Designing a minibinder for a PKD domain-containing protein from Kocuria

The starting design is an 86-residue minibinder that lays its first strand along the edge of a target strand and rests a helix on the neighbouring surface. All structures here come from a model, and effects on binding are predicted from those interfaces, not measured.

Target: MPIPVFTVDDLQRLDIAAALSVVEPAPHTLVNYNTNVYAEATAQEFTTTLAGYPVTVRVYPTEYTWDYGDGATLGPTQLTGYPLDEDQWDTPTDTSHRYTDTGDVQVTLSTTFEGEYSVAGGPWLAVDGTSTVTSTPVELSVWRAKVRNYADDCIQNPNGAGC

Starting design: MEDEDEIDLAKAESFILEFIFERDASNPKPVFSVTPGDFSNLLFFFEPDIKELAELGGHVTLHIEREVKNGIETLRIRLRFRKKKN

Binder I16, E18, I20 and E22 form backbone hydrogen bonds with target Y150, R148, K146 and R144. Binder R23 makes a salt bridge with target D104, while the helix places F45 against target P25, H28, T29, L30 and Y33. Each candidate adds substitutions to the parent, the best binder so far.

What happens with E2I, L9N, S14F and L17H?

Result: Computed binding goes down sharply. On the first strand, F14 gains backbone pairing with target D152 and touches C154, while H17 trades packing on target V147 for a hydrogen bond to N149. Binder E18 and R78 lose contacts with target Y150. These losses may outweigh the gains, but no single substitution can be blamed.

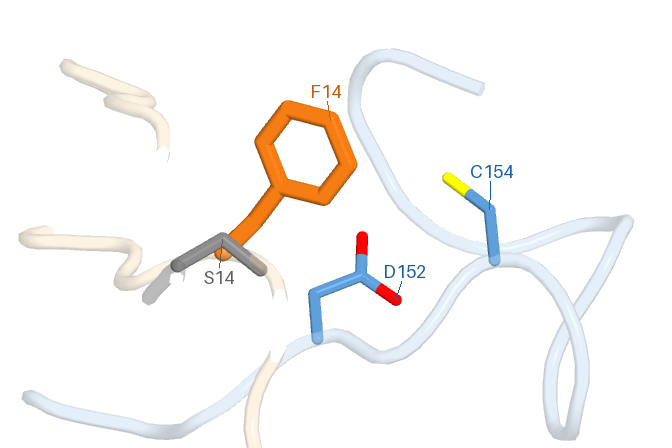
S14F near target D152 and C154, with the old side chain gray, the new one orange and target residues blue. The close-ups each come from a single predicted structure, whose polar contacts are dashed; the text goes by what most predictions agree on, which may be fewer bonds.

How do L9K, N41V, L42F and R80M fare?

Result: Predicted binding is about the same, so the parent stays. In the helix, V41 still touches target H28 but loses a hydrogen bond, and F42 covers target H28 and W143 as leucine did. M80 gives up the salt bridge to target D152, suggesting that this charge pair is dispensable.

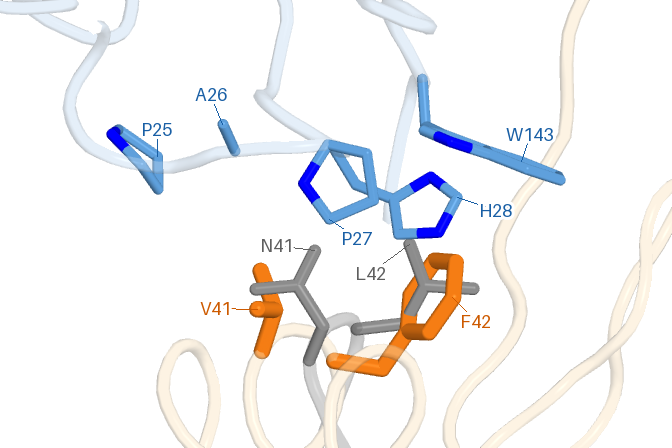
N41V and L42F near target P27, H28 and W143.

What does I20T do alone?

Result: The model sees no real change, and the substitution is set aside. Threonine keeps the backbone bond to target K146 but loses isoleucine's packing on K146 and R148. Both side chains branch near the backbone and suit strands, which may be what matters here.

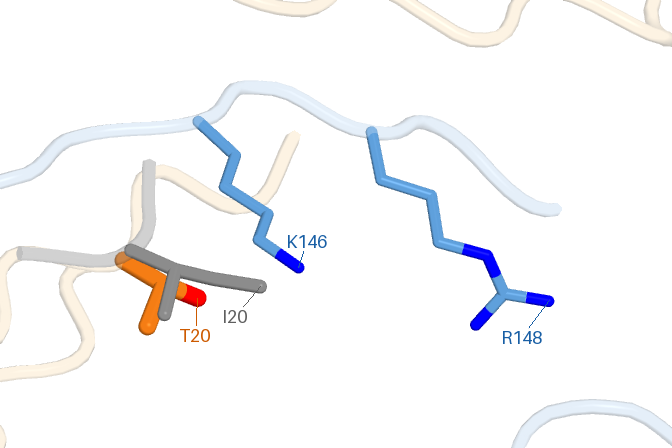
I20T beside target K146 and R148.

What about I7V, F15K, R78Q and R80Y?

Result: They are expected neither to help nor to hurt. Binder V7 leaves target Y150 and A151, Q78 drops the hydrogen bond to Y150, and Y80 packs on target D152 in place of a salt bridge. These outlying contacts appear negotiable.

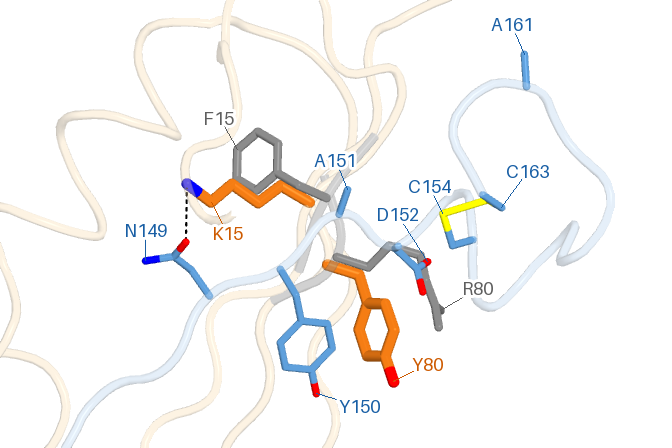
R80Y and F15K near target Y150, A151 and D152.

How does the helix respond to F45Y?

Result: The candidate is less likely to bind, by the model. Tyrosine retains target P25, L30 and Y33 but loses H28 and T29. Its hydroxyl finds no hydrogen-bond partner on the target, so this largely nonpolar site probably prefers a plain ring.

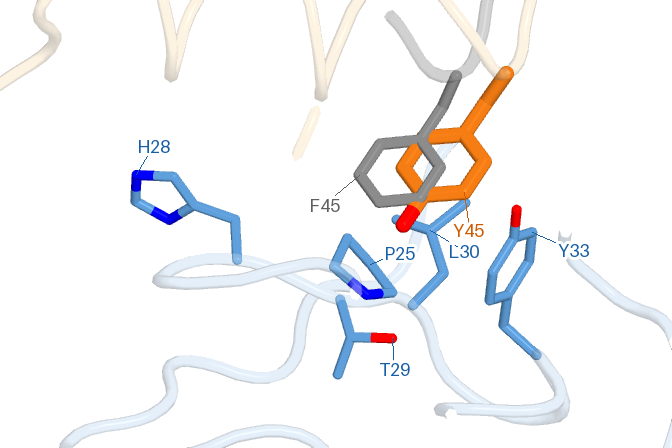
F45Y among target P25, H28, T29, L30 and Y33.

And if F45Y comes with F15Q, E22R and L75M?

Result: The combination is predicted to diminish binding. Y45 now contacts target D90 and keeps only Y33 of its original neighbours. Binder R22 preserves backbone pairing and M75 packs on target W143, but neither seems to offset the displaced ring.

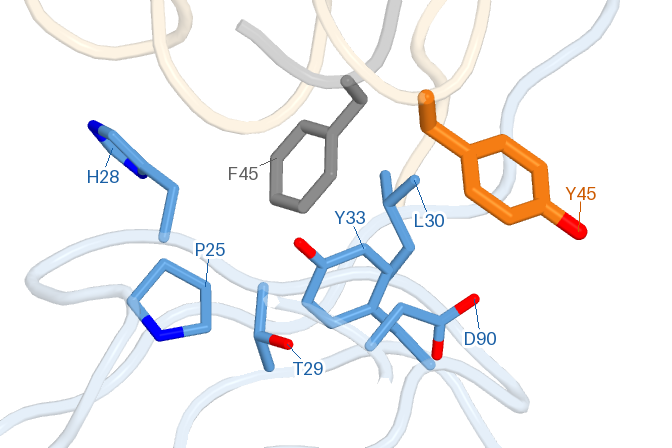
F45Y with target P25, L30, Y33 and D90.

What follows from L17R, E18Q, F21R and R80F?

Result: Computed binding falls steeply. The model cannot place this binder reliably, so its contacts are unknown. In the parent, L17 covers target V147 and F21 covers target L30, W143 and A145. Putting charged arginines on these nonpolar surfaces is a plausible cause, though neither is tested alone.

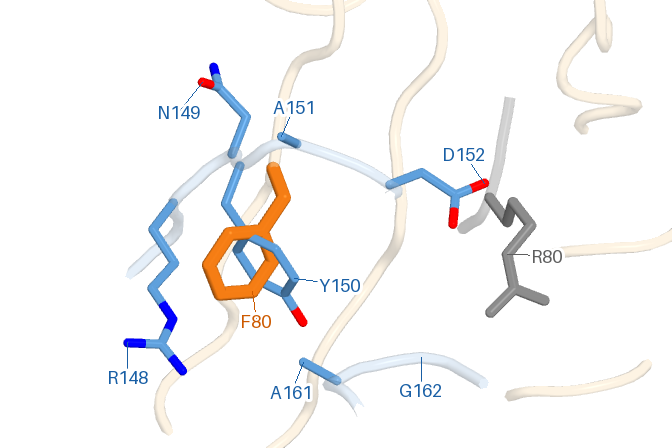
R80F near target Y150, D152 and G162, with the candidate laid onto the parent's pose.

What is the effect of F44Y, F45A, D49E and R76M?

Result: They are expected to hurt badly. A45 no longer holds any of the target surface that phenylalanine covered, and Y44 keeps target E86 but loses W89. Positions 49 and 76 make no lasting contact. The missing ring at 45 is the likeliest explanation.

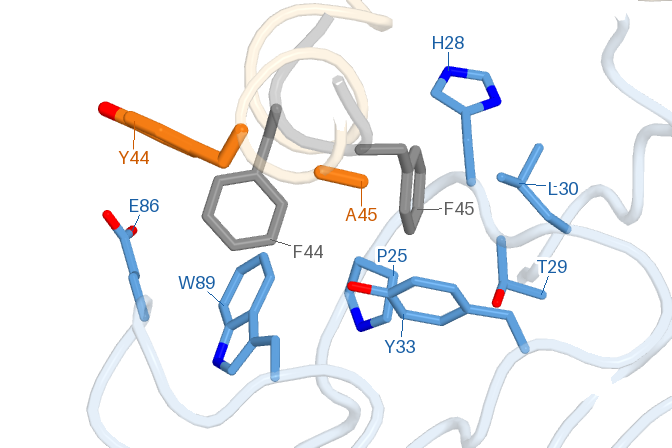
F45A and F44Y near target L30, Y33, E86 and W89.

What does R23K do at the end of the first strand?

Result: It is predicted to boost binding, and this candidate becomes the parent. Lysine keeps the salt bridge to target D104 and the packing on T102, S141 and W143, and adds packing on G103 and D104. Binder L75 also settles against target W143. The slimmer side chain may fit more closely while supplying the same charge.

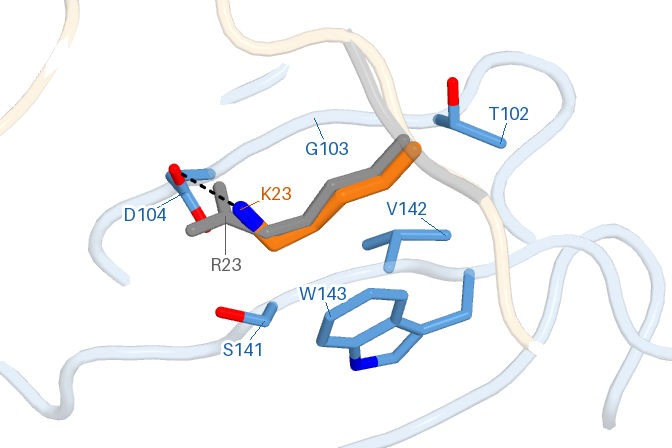
R23K among target T102, G103, D104, S141 and W143.

How does this parent take E4W, E18Y, F45N and E73A?

Result: It becomes far less likely to bind, by the model, and its pose shifts. Y18 keeps backbone pairing but loses a salt bridge to target R148 and a hydrogen bond to Y150. N45 touches only target Y33, and A73 scarcely reaches W143. W4 gains packing on target V147, apparently too little to compensate.

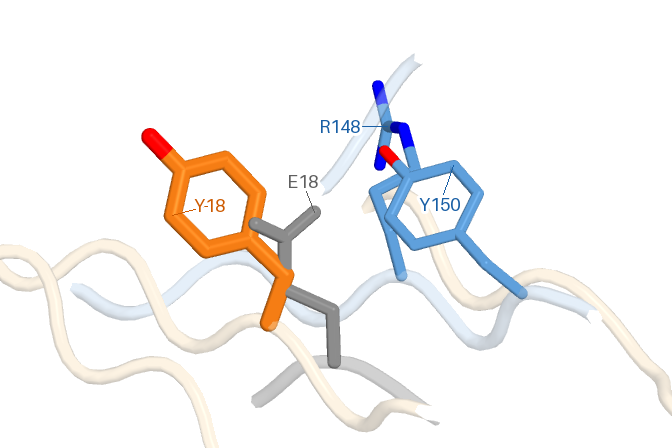
E18Y beside target R148 and Y150.

Does I20T behave differently with K23 present?

Result: Computed binding holds level, and the parent keeps isoleucine. Threonine pairs with and packs on target K146 but loses R148, again suggesting that the larger side chain adds little.

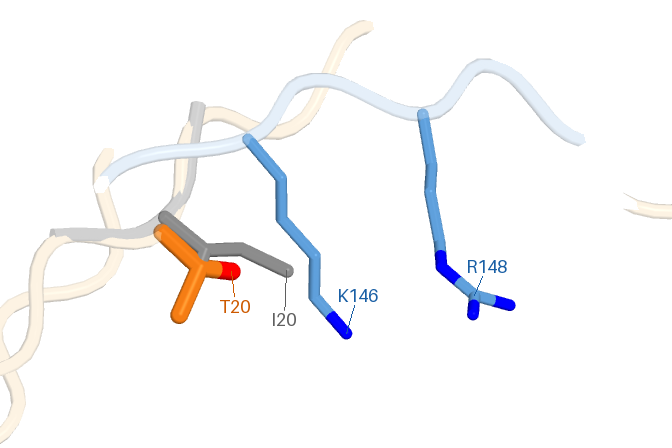
I20T next to target K146 and R148.

What comes of F15T, I16G, D24N and D49N?

Result: Predicted binding goes down. Binder G16 keeps its backbone bond to target Y150 but has no side chain to cover Y150, D152 and G162. Glycine also tends to loosen strands. Those effects may outweigh the hydrogen bond that N24 adds to target T102.

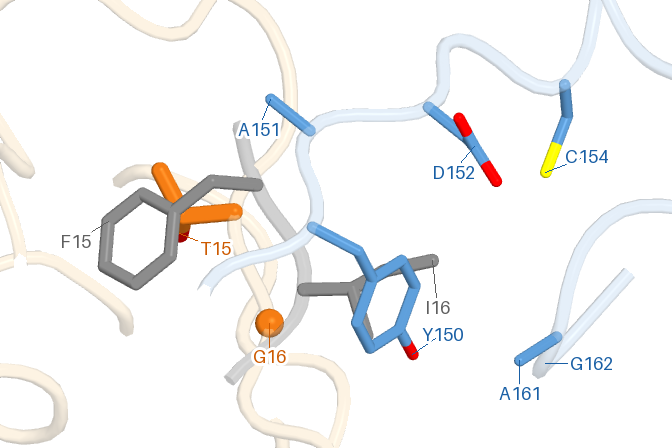
I16G and F15T near target Y150, D152 and G162.

How do I16V, D24T, F44Y and F81L compare?

Result: The prediction is essentially unchanged, and none is kept. Binder V16 still packs on target Y150 and D152, so a smaller branched side chain seems adequate. T24 adds a hydrogen bond to target T102, and Y44 adds one to the backbone of target E86 while staying on W89.

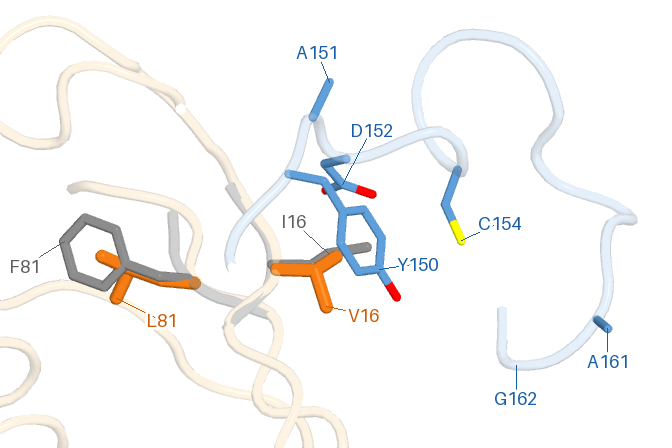
I16V and F81L near target Y150, D152 and G162.

What happens with L17M, I20T, D24K and V34L?

Result: The candidate is more likely to bind, by the model, and becomes the parent with all four substitutions. The contacts do not explain the gain. M17 only brushes the target, T20 loses target R148, K24 keeps the backbone bond to target T102, and L34 stays clear. Binder S26 hydrogen-bonds to target D104, but also does so in candidates that show no improvement. I20T alone is neutral, and the others are not isolated.

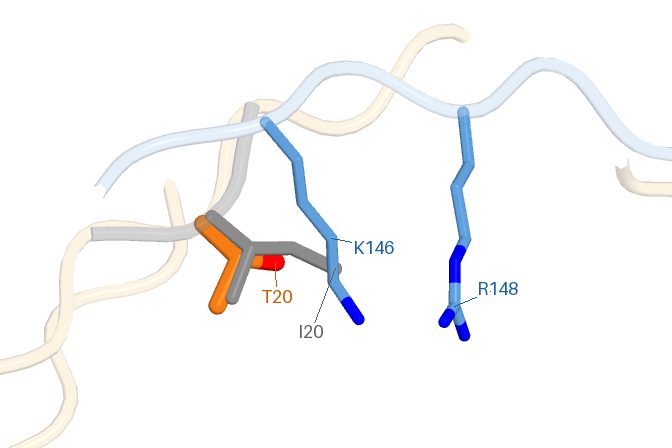
I20T alongside target K146 and R148.

What do L9H, I16N, K23T and K24L bring?

Result: They are expected to hurt. Binder T23 hydrogen-bonds to the backbone of target G103 and V142 but forfeits the D104 salt bridge. N16 swaps packing on target D152 and G162 for a hydrogen bond to D152, and H9 gains one to target N149. The new bonds seem a poor exchange for the lost charge pair and packing.

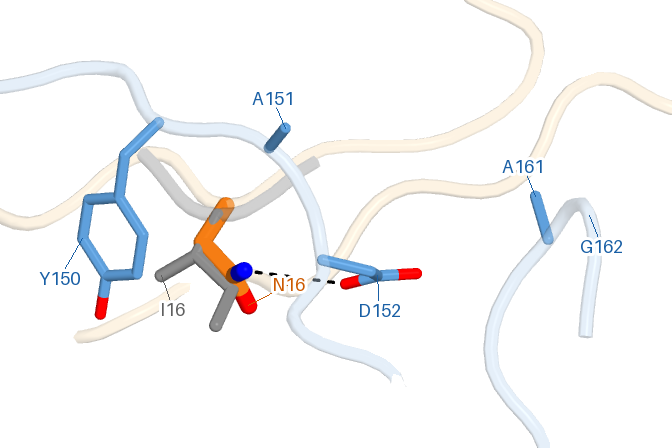
I16N near target Y150, D152 and G162.

Where do L9M, F19Y, L42K and F44W lead?

Result: Computed binding drops a long way. Binder K42 leaves target H28 for a salt bridge with E86. W44 spreads onto target P25, L30 and Y33, while binder F45 loses P25, so the larger ring may crowd its neighbour. Y19 stays on target V147, and M9 loses target N149.

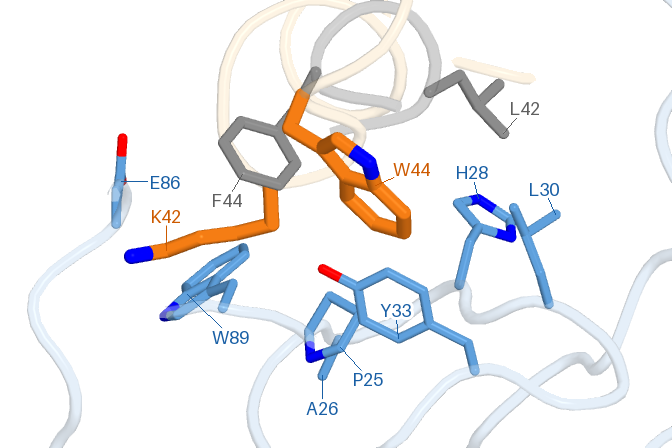
F44W and L42K near target P25, H28, Y33, E86 and W89.

What does D49E do in the helix?

Result: Predicted binding stays much the same, and the parent is retained. Glutamate packs on target V147 as aspartate does, and its extra length finds no charged partner on the target.

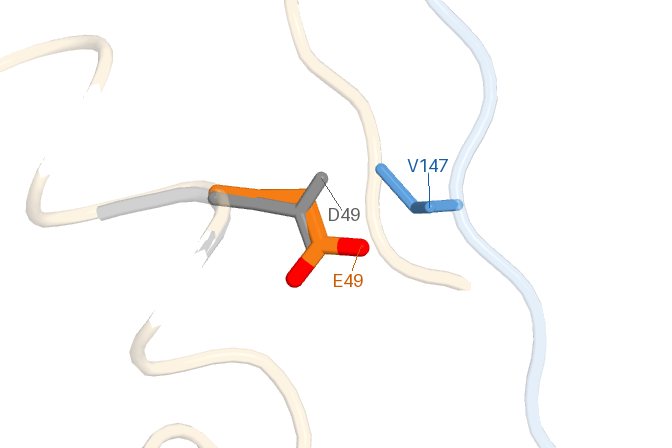
D49E beside target V147.

The best design overall carries L17M, I20T, R23K, D24K and V34L. It is more likely to bind than the start, by the model, and its interface is predicted with confidence.

Final design: MEDEDEIDLAKAESFIMEFTFEKKASNPKPVFSLTPGDFSNLLFFFEPDIKELAELGGHVTLHIEREVKNGIETLRIRLRFRKKKN

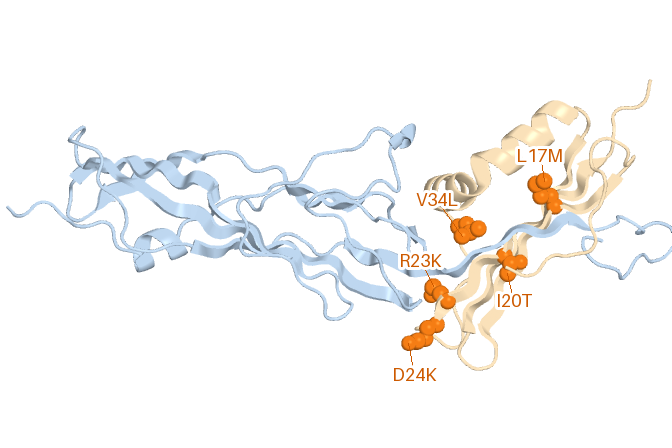
The final complex, with the target pale blue, the binder pale orange and side chains that differ from the start as orange spheres.

The predictions favor a binder that pairs its backbone with target R144 through Y150. Along that strand they favor isoleucine or valine at 16, isoleucine or threonine at 20, and lysine at 23 to meet target D104. Glutamate at 18 and phenylalanine at 21, which covers target L30, W143 and A145, look worth keeping, though they are changed only in groups.

In the helix, the predictions favor phenylalanine at 45 against target P25, H28, T29, L30 and Y33, with phenylalanine or tyrosine at 44 and a nonpolar residue at 42. Positions 7, 49, 78 and 80 appear more forgiving. Avoid tyrosine at 45 and, on the weaker evidence of grouped substitutions, small residues there, glycine or asparagine at 16, arginine at 17 or 21, lysine at 42 and tryptophan at 44.